# Editing a nanobody against a DUF2294 family protein

The target was a DUF2294 family protein from an Anaerolineales bacterium, possibly a single domain of it.

Target sequence: MGDELVLADDVLTAVAADVLSAWQRNHGTENGRAHTVVGPEEIVVVIEDAFSRGELALAAQQPDDPLFARYVQQLLQHVCTEQRARLAVATGRPVVSTGVTTDPAAGWAICFFKLGKR

The site combined a helix and its following loop with a stretch near the N-terminus and the C-terminal residue. The binder was a 126-residue nanobody that met this surface with its three CDR loops and part of its framework.

Starting sequence: QVQLQESGGGLVQAGGSLRLSCAASGGTFNINAMAWFRQAPGKAREFAAGIWWDDGDTDYEDSVKGRFTISRDNAKNTMYLQMNSLKPEDTAVYYCAANVRIYDDYGDLLKNSLYWGKGTQVTVSS

Co-folded model of the target and the binder:
């Protein structure tokens, strides 16, 4: 029973802010806001308004273009992977896996972190 | 409830060394991990080095690997950061952070809380 993830509210806020800040730096924008969703052994950071207006326009006009989708996914994966050490300190558990998904047309990006035991 | 007190900051010439300390105190607590973060002027607060309290396993940001060494003294509830070969780019306020496990009366984990120190200034002159 004691292996579920239980985090204080300020930890949740800090995790979201850290991931958002990293995305903004690597993506070259000041767009976005983020929040953290916590599962039993998972942390999900949702970034809303994550893309520039030009990126949103491109995604809306060419939803089947795999090059743009691949680029933004690879960039987000880099950003989320670089957050592992910081997240481990904030949550008190190691990060054993990361994943990402994006929906540029809807304007959101998601980092998924699977946590291990310590 | 938990208090973190940093010390050891100051002014040093490029190529020099400093040793930071962070002592944890304030009632009963169970440290899981501690870390140093730093915030340079105009930049976000960023992870520099961390240490797991139980086995001493460490992690470092790439820019400090080989120059900074984090360590701990369990008996004193104190974490250290030995900073060697300092560069002007290392100029920042250095903050101590601690992840602390809080348990209920039945011994079950209630939550993890993250505590911060007030920070200590490190200035590296050219």
């Amino acid at each position: 029973m004691g292996d579920e993830l239980v985090l204080a509210d300020d930890v949740l806020t800090a995790v979201a802010a850290d991931v958002l800040s990293a995305w903004q730096r690597n993506h070259g924008t000041e767009n976005g806001r983020a929040h953290t969703v916590v599962g039993p052994e998972e942390i999900v950071v949702v970034i809303e308004d994550a893309f520039s207006r030009g990126e949103l326009a491109l995604a809306a006009q060419q939803p089947d273009d795999p090059l743009f989708a691949r680029y933004v996914q690879q960039l987000l994966q880099h950003v989320c992977t670089e957050q592992r050490a910081r997240l481990a300190v904030a949550t008190g558990r190691p990060v054993v896996s990361t994943g990402v998904t994006t929906d540029p047309a809807a304007g959101w990006a998601i980092c998924f972190f699977k946590l291990g035991k310590r | 409830q938990v208090q973190l007190q940093e010390s050891g900051g100051g002014l040093v010439q490029a190529g020099g060394s400093l040793r930071l300390s962070c002592a944890a105190s304030g009632g009963t607590f169970n440290i899981n991990a501690m870390a140093w973060f730093r915030q340079a002027p105009g930049k976000a607060r960023e992870f520099a080095a961390g240490i797991w309290w139980d086995d001493g396993d460490t992690d470092y940001e790439d820019s400090v690997k080989g120059r900074f060494t984090i360590s701990r003294d369990n008996a004193k509830n104190t974490m250290y950061l030995q900073m060697n070969s300092l560069k002007p780019e290392d100029t920042a306020v250095y903050y101590c952070a601690a992840n602390v496990r809080i348990y209920d009366d039945y011994g079950d984990l209630l939550k993890n809380s993250l505590y911060w120190g007030k920070g200590t200034q490190v200035t590296v002159s050219s």

Residues are numbered sequentially along each chain, without an antibody numbering scheme. All structures and changes in binding were computed, and none was checked by measurement. Each trial edited the best design so far, called the parent sequence.

## Trial 1: Asn99 to His and Leu114 to Asp

Asn99 to His with Leu114 to Asp, both in CDR3, was flagged as probably binding far more loosely than the parent sequence, and the model could not place the variant reliably. Asn99 had hydrogen-bonded to the backbone of target Val89 and Ala90, while Leu114 lay against target Ala90. A bulkier ring or a charge beside a nonpolar surface could each have been responsible.

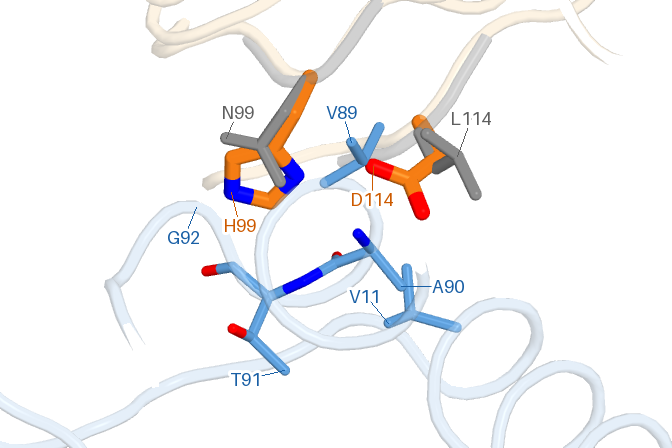
Asn99 to His and Leu114 to Asp overlaid on the parent pose near target Val89, Ala90 and Gly92, with old side chains gray, new ones orange and target residues blue. Dashes in these pictures mark polar contacts in a single prediction; the description keeps to bonds found in a majority of the models.

## Trial 2: Asp55 to Ala

On this prediction, Asp55 to Ala in CDR2 would make binding weaker. Asp55 had formed a salt bridge with target Arg118, which alanine cannot do. The variant's pose was uncertain, suggesting that neighboring Asp54, which paired with the same arginine, was not enough alone.

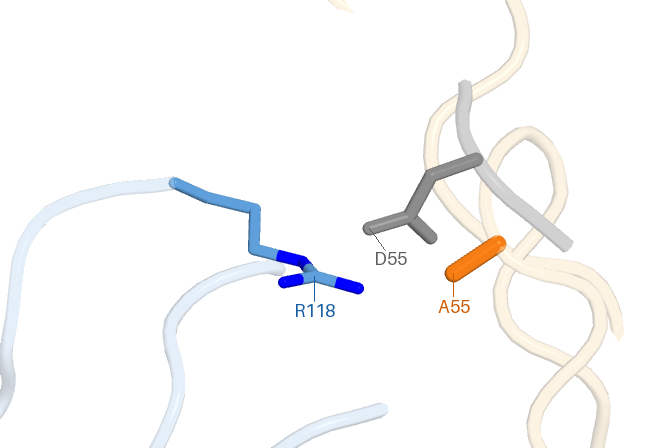
Asp55 to Ala beside target Arg118.

## Trial 3: Asn30 to Ser

With Asn30 to Ser applied in CDR1, predicted binding was enhanced. Neither residue made lasting contact with the target. Framework Phe37 gained contact with target Val89, but the contacts did not explain how the edit helped. Ser30 was carried forward.

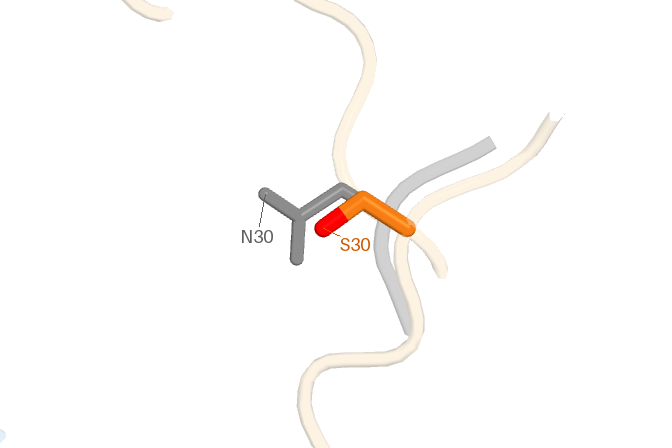
Asn30 to Ser, with no target residue close enough to draw.

## Trial 4: Asn32 to Asp

Asn32 to Asp in CDR1 was flagged as a large predicted loss of affinity, with no dependable pose. Asn32 had hydrogen-bonded to the backbone of target Gly92. Aspartate has nearly the same shape but replaces the amide with a negative charge, which may have been unwelcome near backbone carbonyls.

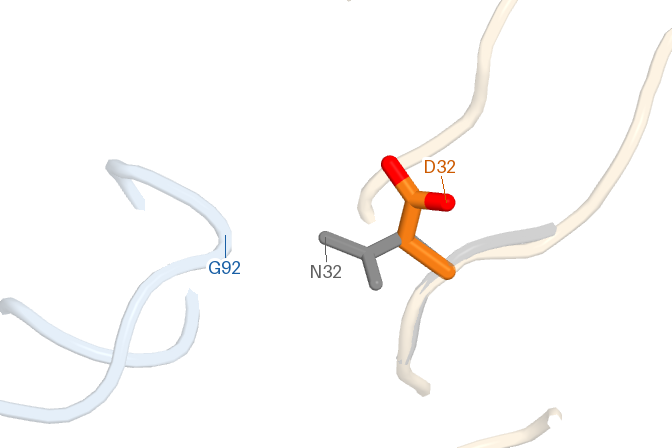
Asn32 to Asp overlaid on the parent pose beside target Gly92.

## Trial 5: Ala35 to Val and Asp59 to Tyr

On this prediction, Ala35 to Val in CDR1 and Asp59 to Tyr in CDR2 would together make binding much weaker. Ala35 had rested against target Val89, and Asp59 had only grazed target Ala85. Both edits added bulk, so crowding at either position might explain why no clear pose emerged.

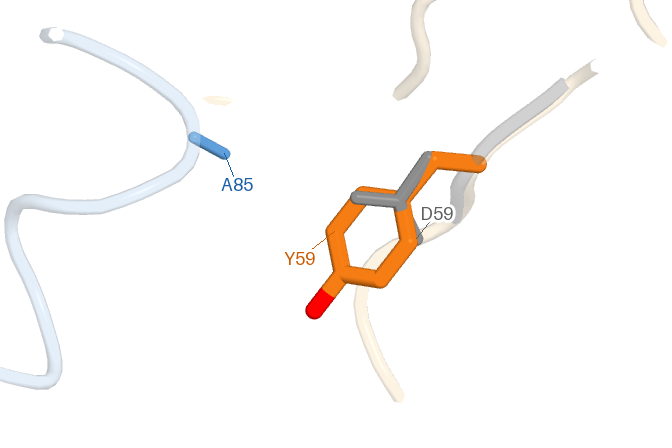
Asp59 to Tyr overlaid on the parent pose beside target Ala85.

## Trial 6: Asp55 to Leu

With Asp55 to Leu applied, modelled binding was greatly reduced and the pose became unreliable. Leucine roughly matches aspartate in size but offers no charge to target Arg118. Together with the alanine result, this suggested that the position needed its salt bridge, and that nonpolar bulk was no substitute.

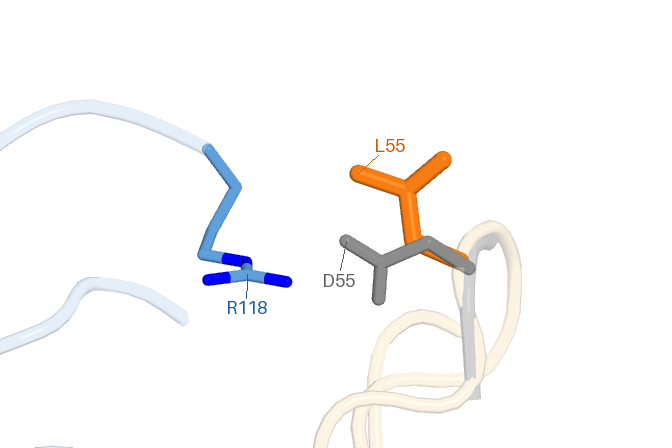
Asp55 to Leu overlaid on the parent pose beside target Arg118.

## Trial 7: Asn112 to Ile

Asn112 to Ile in CDR3 was flagged as a predicted gain in affinity. In the parent sequence, Asn112 had bonded backbone to backbone with target Val6. Ile112 made such hydrogen bonds with both target Val6 and Ala8, and its side chain settled against target Val6 and Leu7.

A nonpolar, beta-branched residue favors an extended backbone, so it plausibly suited both this pairing and its hydrophobic neighbors. The gain came despite binder Asn32 losing its bond to target Gly92. Ile112 was kept.

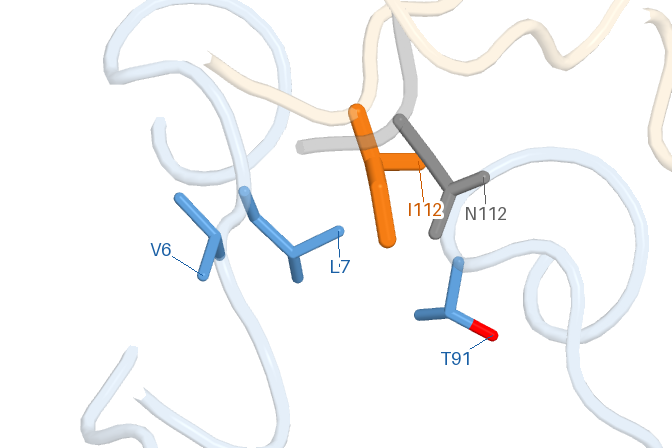
Asn112 to Ile near target Val6, Leu7 and Thr91.

## Trial 8: Ile112 to Val

On this prediction, Ile112 to Val would make binding essentially no different. Valine, also beta-branched, retained the backbone bonds to target Val6 and Ala8 and the contact with target Leu7. It gave up side-chain contact with Val6, which therefore seemed dispensable. The parent sequence retained Ile112.

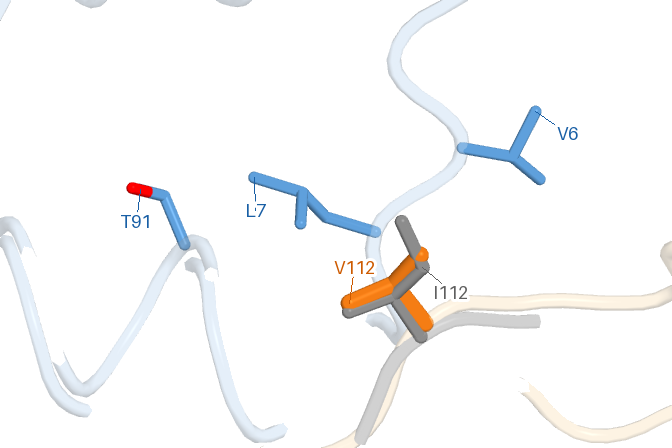
Ile112 to Val near target Val6, Leu7 and Thr91.

## Trial 9: Ser113 to Arg and Leu114 to Ile

With Ser113 to Arg and Leu114 to Ile applied in CDR3, expected binding fell sharply and the binder could not be placed with confidence. Ser113 had skimmed target Ala8 and Val11, while Leu114 covered target Val89 and Ala90. Arginine may have been too large, or isoleucine's earlier branch may have spoiled the fit.

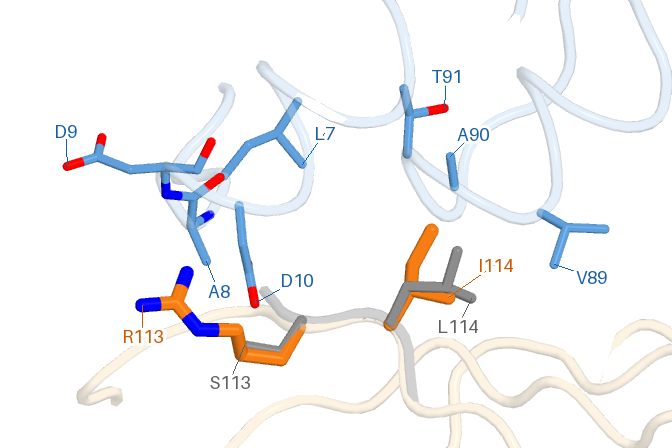
Ser113 to Arg and Leu114 to Ile overlaid on the parent pose near target Ala8, Val89 and Ala90.

## Trial 10: Asn32 to Phe and Asp57 to Phe

Asn32 to Phe in CDR1 with Asp57 to Phe in CDR2 was flagged as far looser in the prediction, without a settled pose. Asn32 had only brushed target Gly92, and Asp57 target Arg118. Aromatic rings may have crowded these margins, or removing a negative charge near the arginine may have hurt.

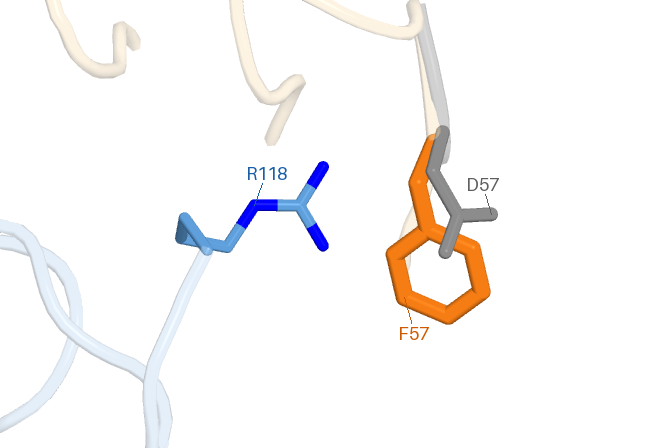
Asp57 to Phe overlaid on the parent pose beside target Arg118.

## Trial 11: Ala35 to Gly

On this prediction, Ala35 to Gly would make binding weaker. Without the methyl group, position 35 scarcely reached target Val89. Binder Phe47 also lost Val89 and met target Arg86, while binder Asp59 closed on target Ala85. These new contacts apparently did not compensate for leaving the valine less well covered.

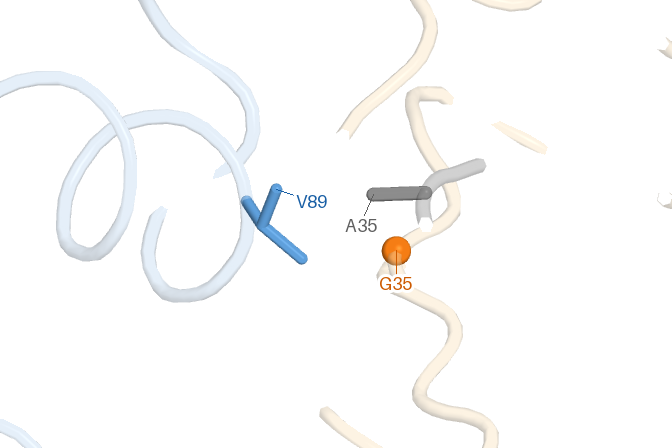
Ala35 to Gly beside target Val89.

## Trial 12: Leu110 to Ile and Lys111 to Val

With Leu110 to Ile and Lys111 to Val applied in CDR3, computed binding was enhanced. Position 110 remained at the fringe of target Val6. Lys111 had only glancing contact with target Val6 and Ala8, whereas Val111 fitted against target Leu7 and Ala8. A compact nonpolar side chain plausibly suited this stretch better than a long charged one, although neither edit was tried alone. Both were carried forward.

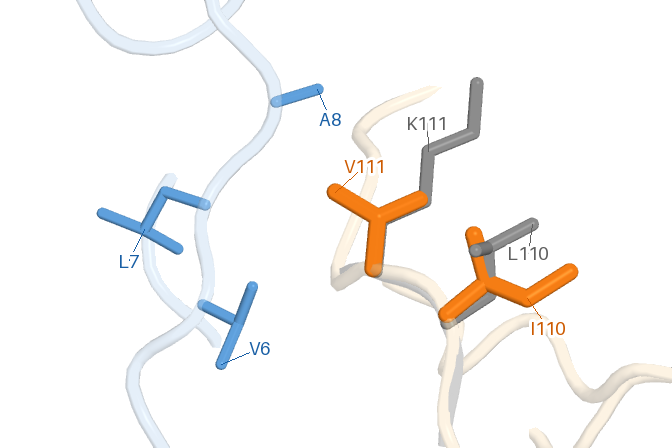
Leu110 to Ile and Lys111 to Val near target Val6, Leu7 and Ala8.

## Trial 13: Trp52 to Phe

Trp52 to Phe in CDR2 was flagged as a steep drop in predicted affinity. Tryptophan had spanned target Ala88, Gly92, Arg93, Pro94 and Arg118. Phenylalanine kept Ala88 and Arg118 but lost the loop from Gly92 to Pro94, and binder Phe37 slipped off target Val89. The smaller ring seemed unable to bridge helix, loop and C-terminus.

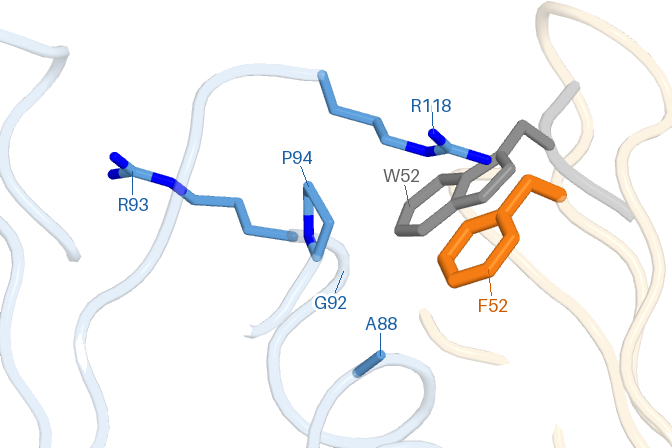
Trp52 to Phe among target Ala88, Gly92, Arg93, Pro94 and Arg118.

## Trial 14: Asn99 to Met and Val111 to Leu

On this prediction, Asn99 to Met with Val111 to Leu would make binding much weaker, leaving the pose unresolved. Methionine could not reproduce the amide's hydrogen bonds to the backbone of target Val89 and Ala90, a likely cost. Leucine might also have fitted target Leu7 and Ala8 less well than valine.

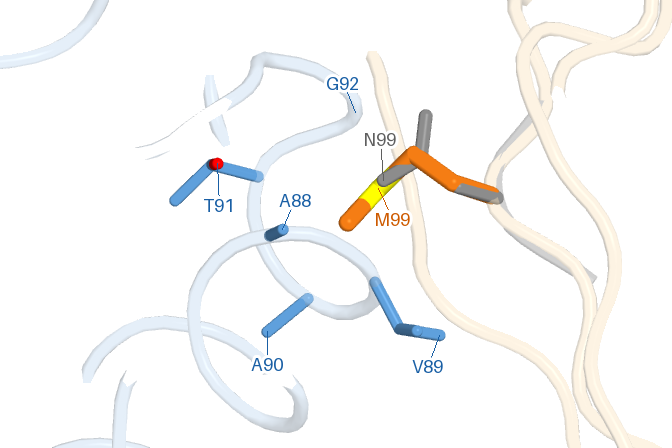
Asn99 to Met overlaid on the parent pose near target Val89, Ala90 and Gly92.

## Trial 15: Ala35 to Leu

With Ala35 to Leu applied, predicted binding was greatly reduced and no credible pose remained. Leucine probably overfilled the space facing target Val89. Since glycine had also lost ground, as had the pair containing valine, a methyl group appeared to be the size this spot accommodated best.

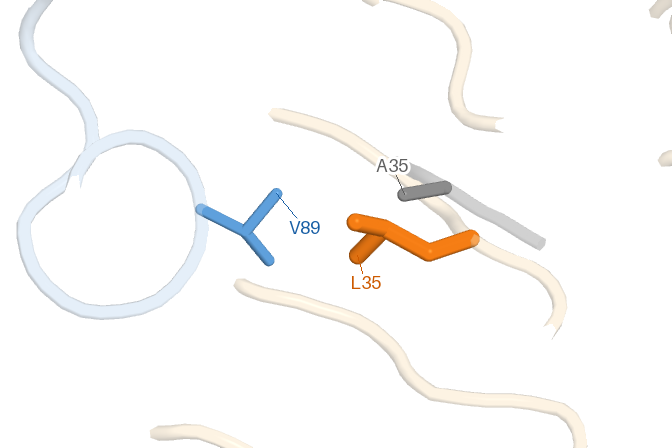
Ala35 to Leu beside target Val89.

## Trial 16: Asp57 to Gly and Arg101 to Tyr

Asp57 to Gly in CDR2 with Arg101 to Tyr in CDR3 was flagged as much looser in the model. Position 57 lost its slight contact with target Arg118, and position 101 had no persistent contact before or after. Binder Asn32 regained its bond to target Gly92, and binder Ile112 lay against target Val6 again. The contacts did not explain so large a loss, though altered charge or loop shape might have contributed.

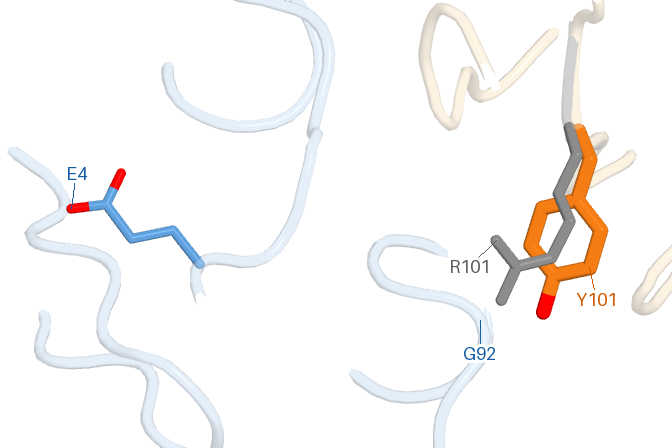
Arg101 to Tyr near target Glu4 and Gly92.

## Trial 17: Asn32 to Thr and Asn99 to Asp

On this prediction, Asn32 to Thr with Asn99 to Asp would make binding far weaker, with no trustworthy pose. Asn32 had been marginal to target Gly92, while Asn99 bonded to the backbone of target Val89 and Ala90. Carbonyls exposed at a helix end welcome hydrogen-bond donors and would tend to repel aspartate, though the threonine may have shared responsibility.

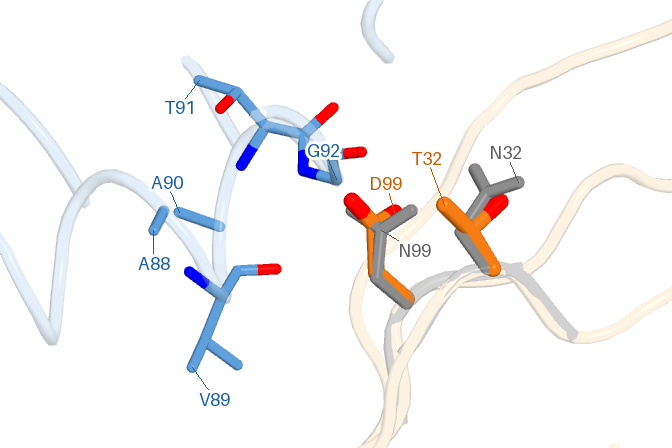
Asn32 to Thr and Asn99 to Asp overlaid on the parent pose near target Val89, Ala90 and Gly92.

## The resulting design

The best design came from trial 12 and carried Asn30 to Ser, Leu110 to Ile, Lys111 to Val and Asn112 to Ile. It was predicted to bind far better than the start, with a confidently modelled interface.

Final sequence: QVQLQESGGGLVQAGGSLRLSCAASGGTFSINAMAWFRQAPGKAREFAAGIWWDDGDTDYEDSVKGRFTISRDNAKNTMYLQMNSLKPEDTAVYYCAANVRIYDDYGDLIVISLYWGKGTQVTVSS

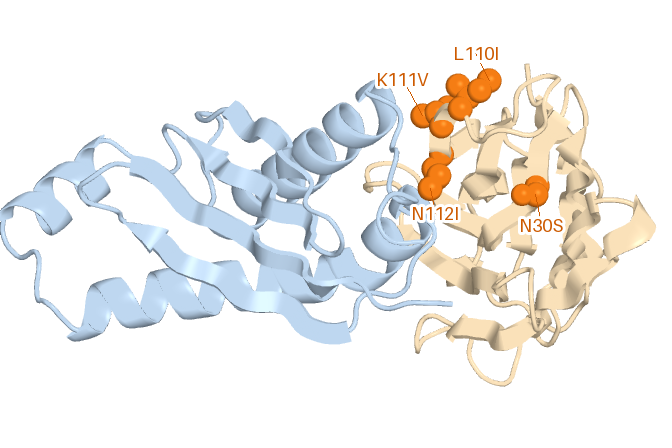
The final complex, with the target pale blue, the binder pale orange and side chains that differ from the start as orange spheres.

## What this target wants from a binder

The predictions favored a close nonpolar fit around target Val89, supplied by binder Ala35, Phe37, Phe47 and Leu114. Alanine did best at position 35, while the phenylalanines were never varied. Position 52 needed tryptophan's broad ring to cover target Gly92 to Pro94, and position 55 needed a negative charge, joining Asp54 against target Arg118.

Along target Val6 to Ala8, the predictions favored backbone pairing with nonpolar, beta-branched side chains: isoleucine or valine at binder position 112 and, from a paired edit, valine at 111. Ser30 helped for reasons that remained unclear.

Binder Asn99 appeared to suit the backbone at the end of the target helix. Every variant replacing it, Leu114 or Asp57 fared much worse, although each carried a second edit. The clearest changes to avoid were shrinking Trp52, neutralizing Asp55, resizing Ala35 and placing aspartate at position 32.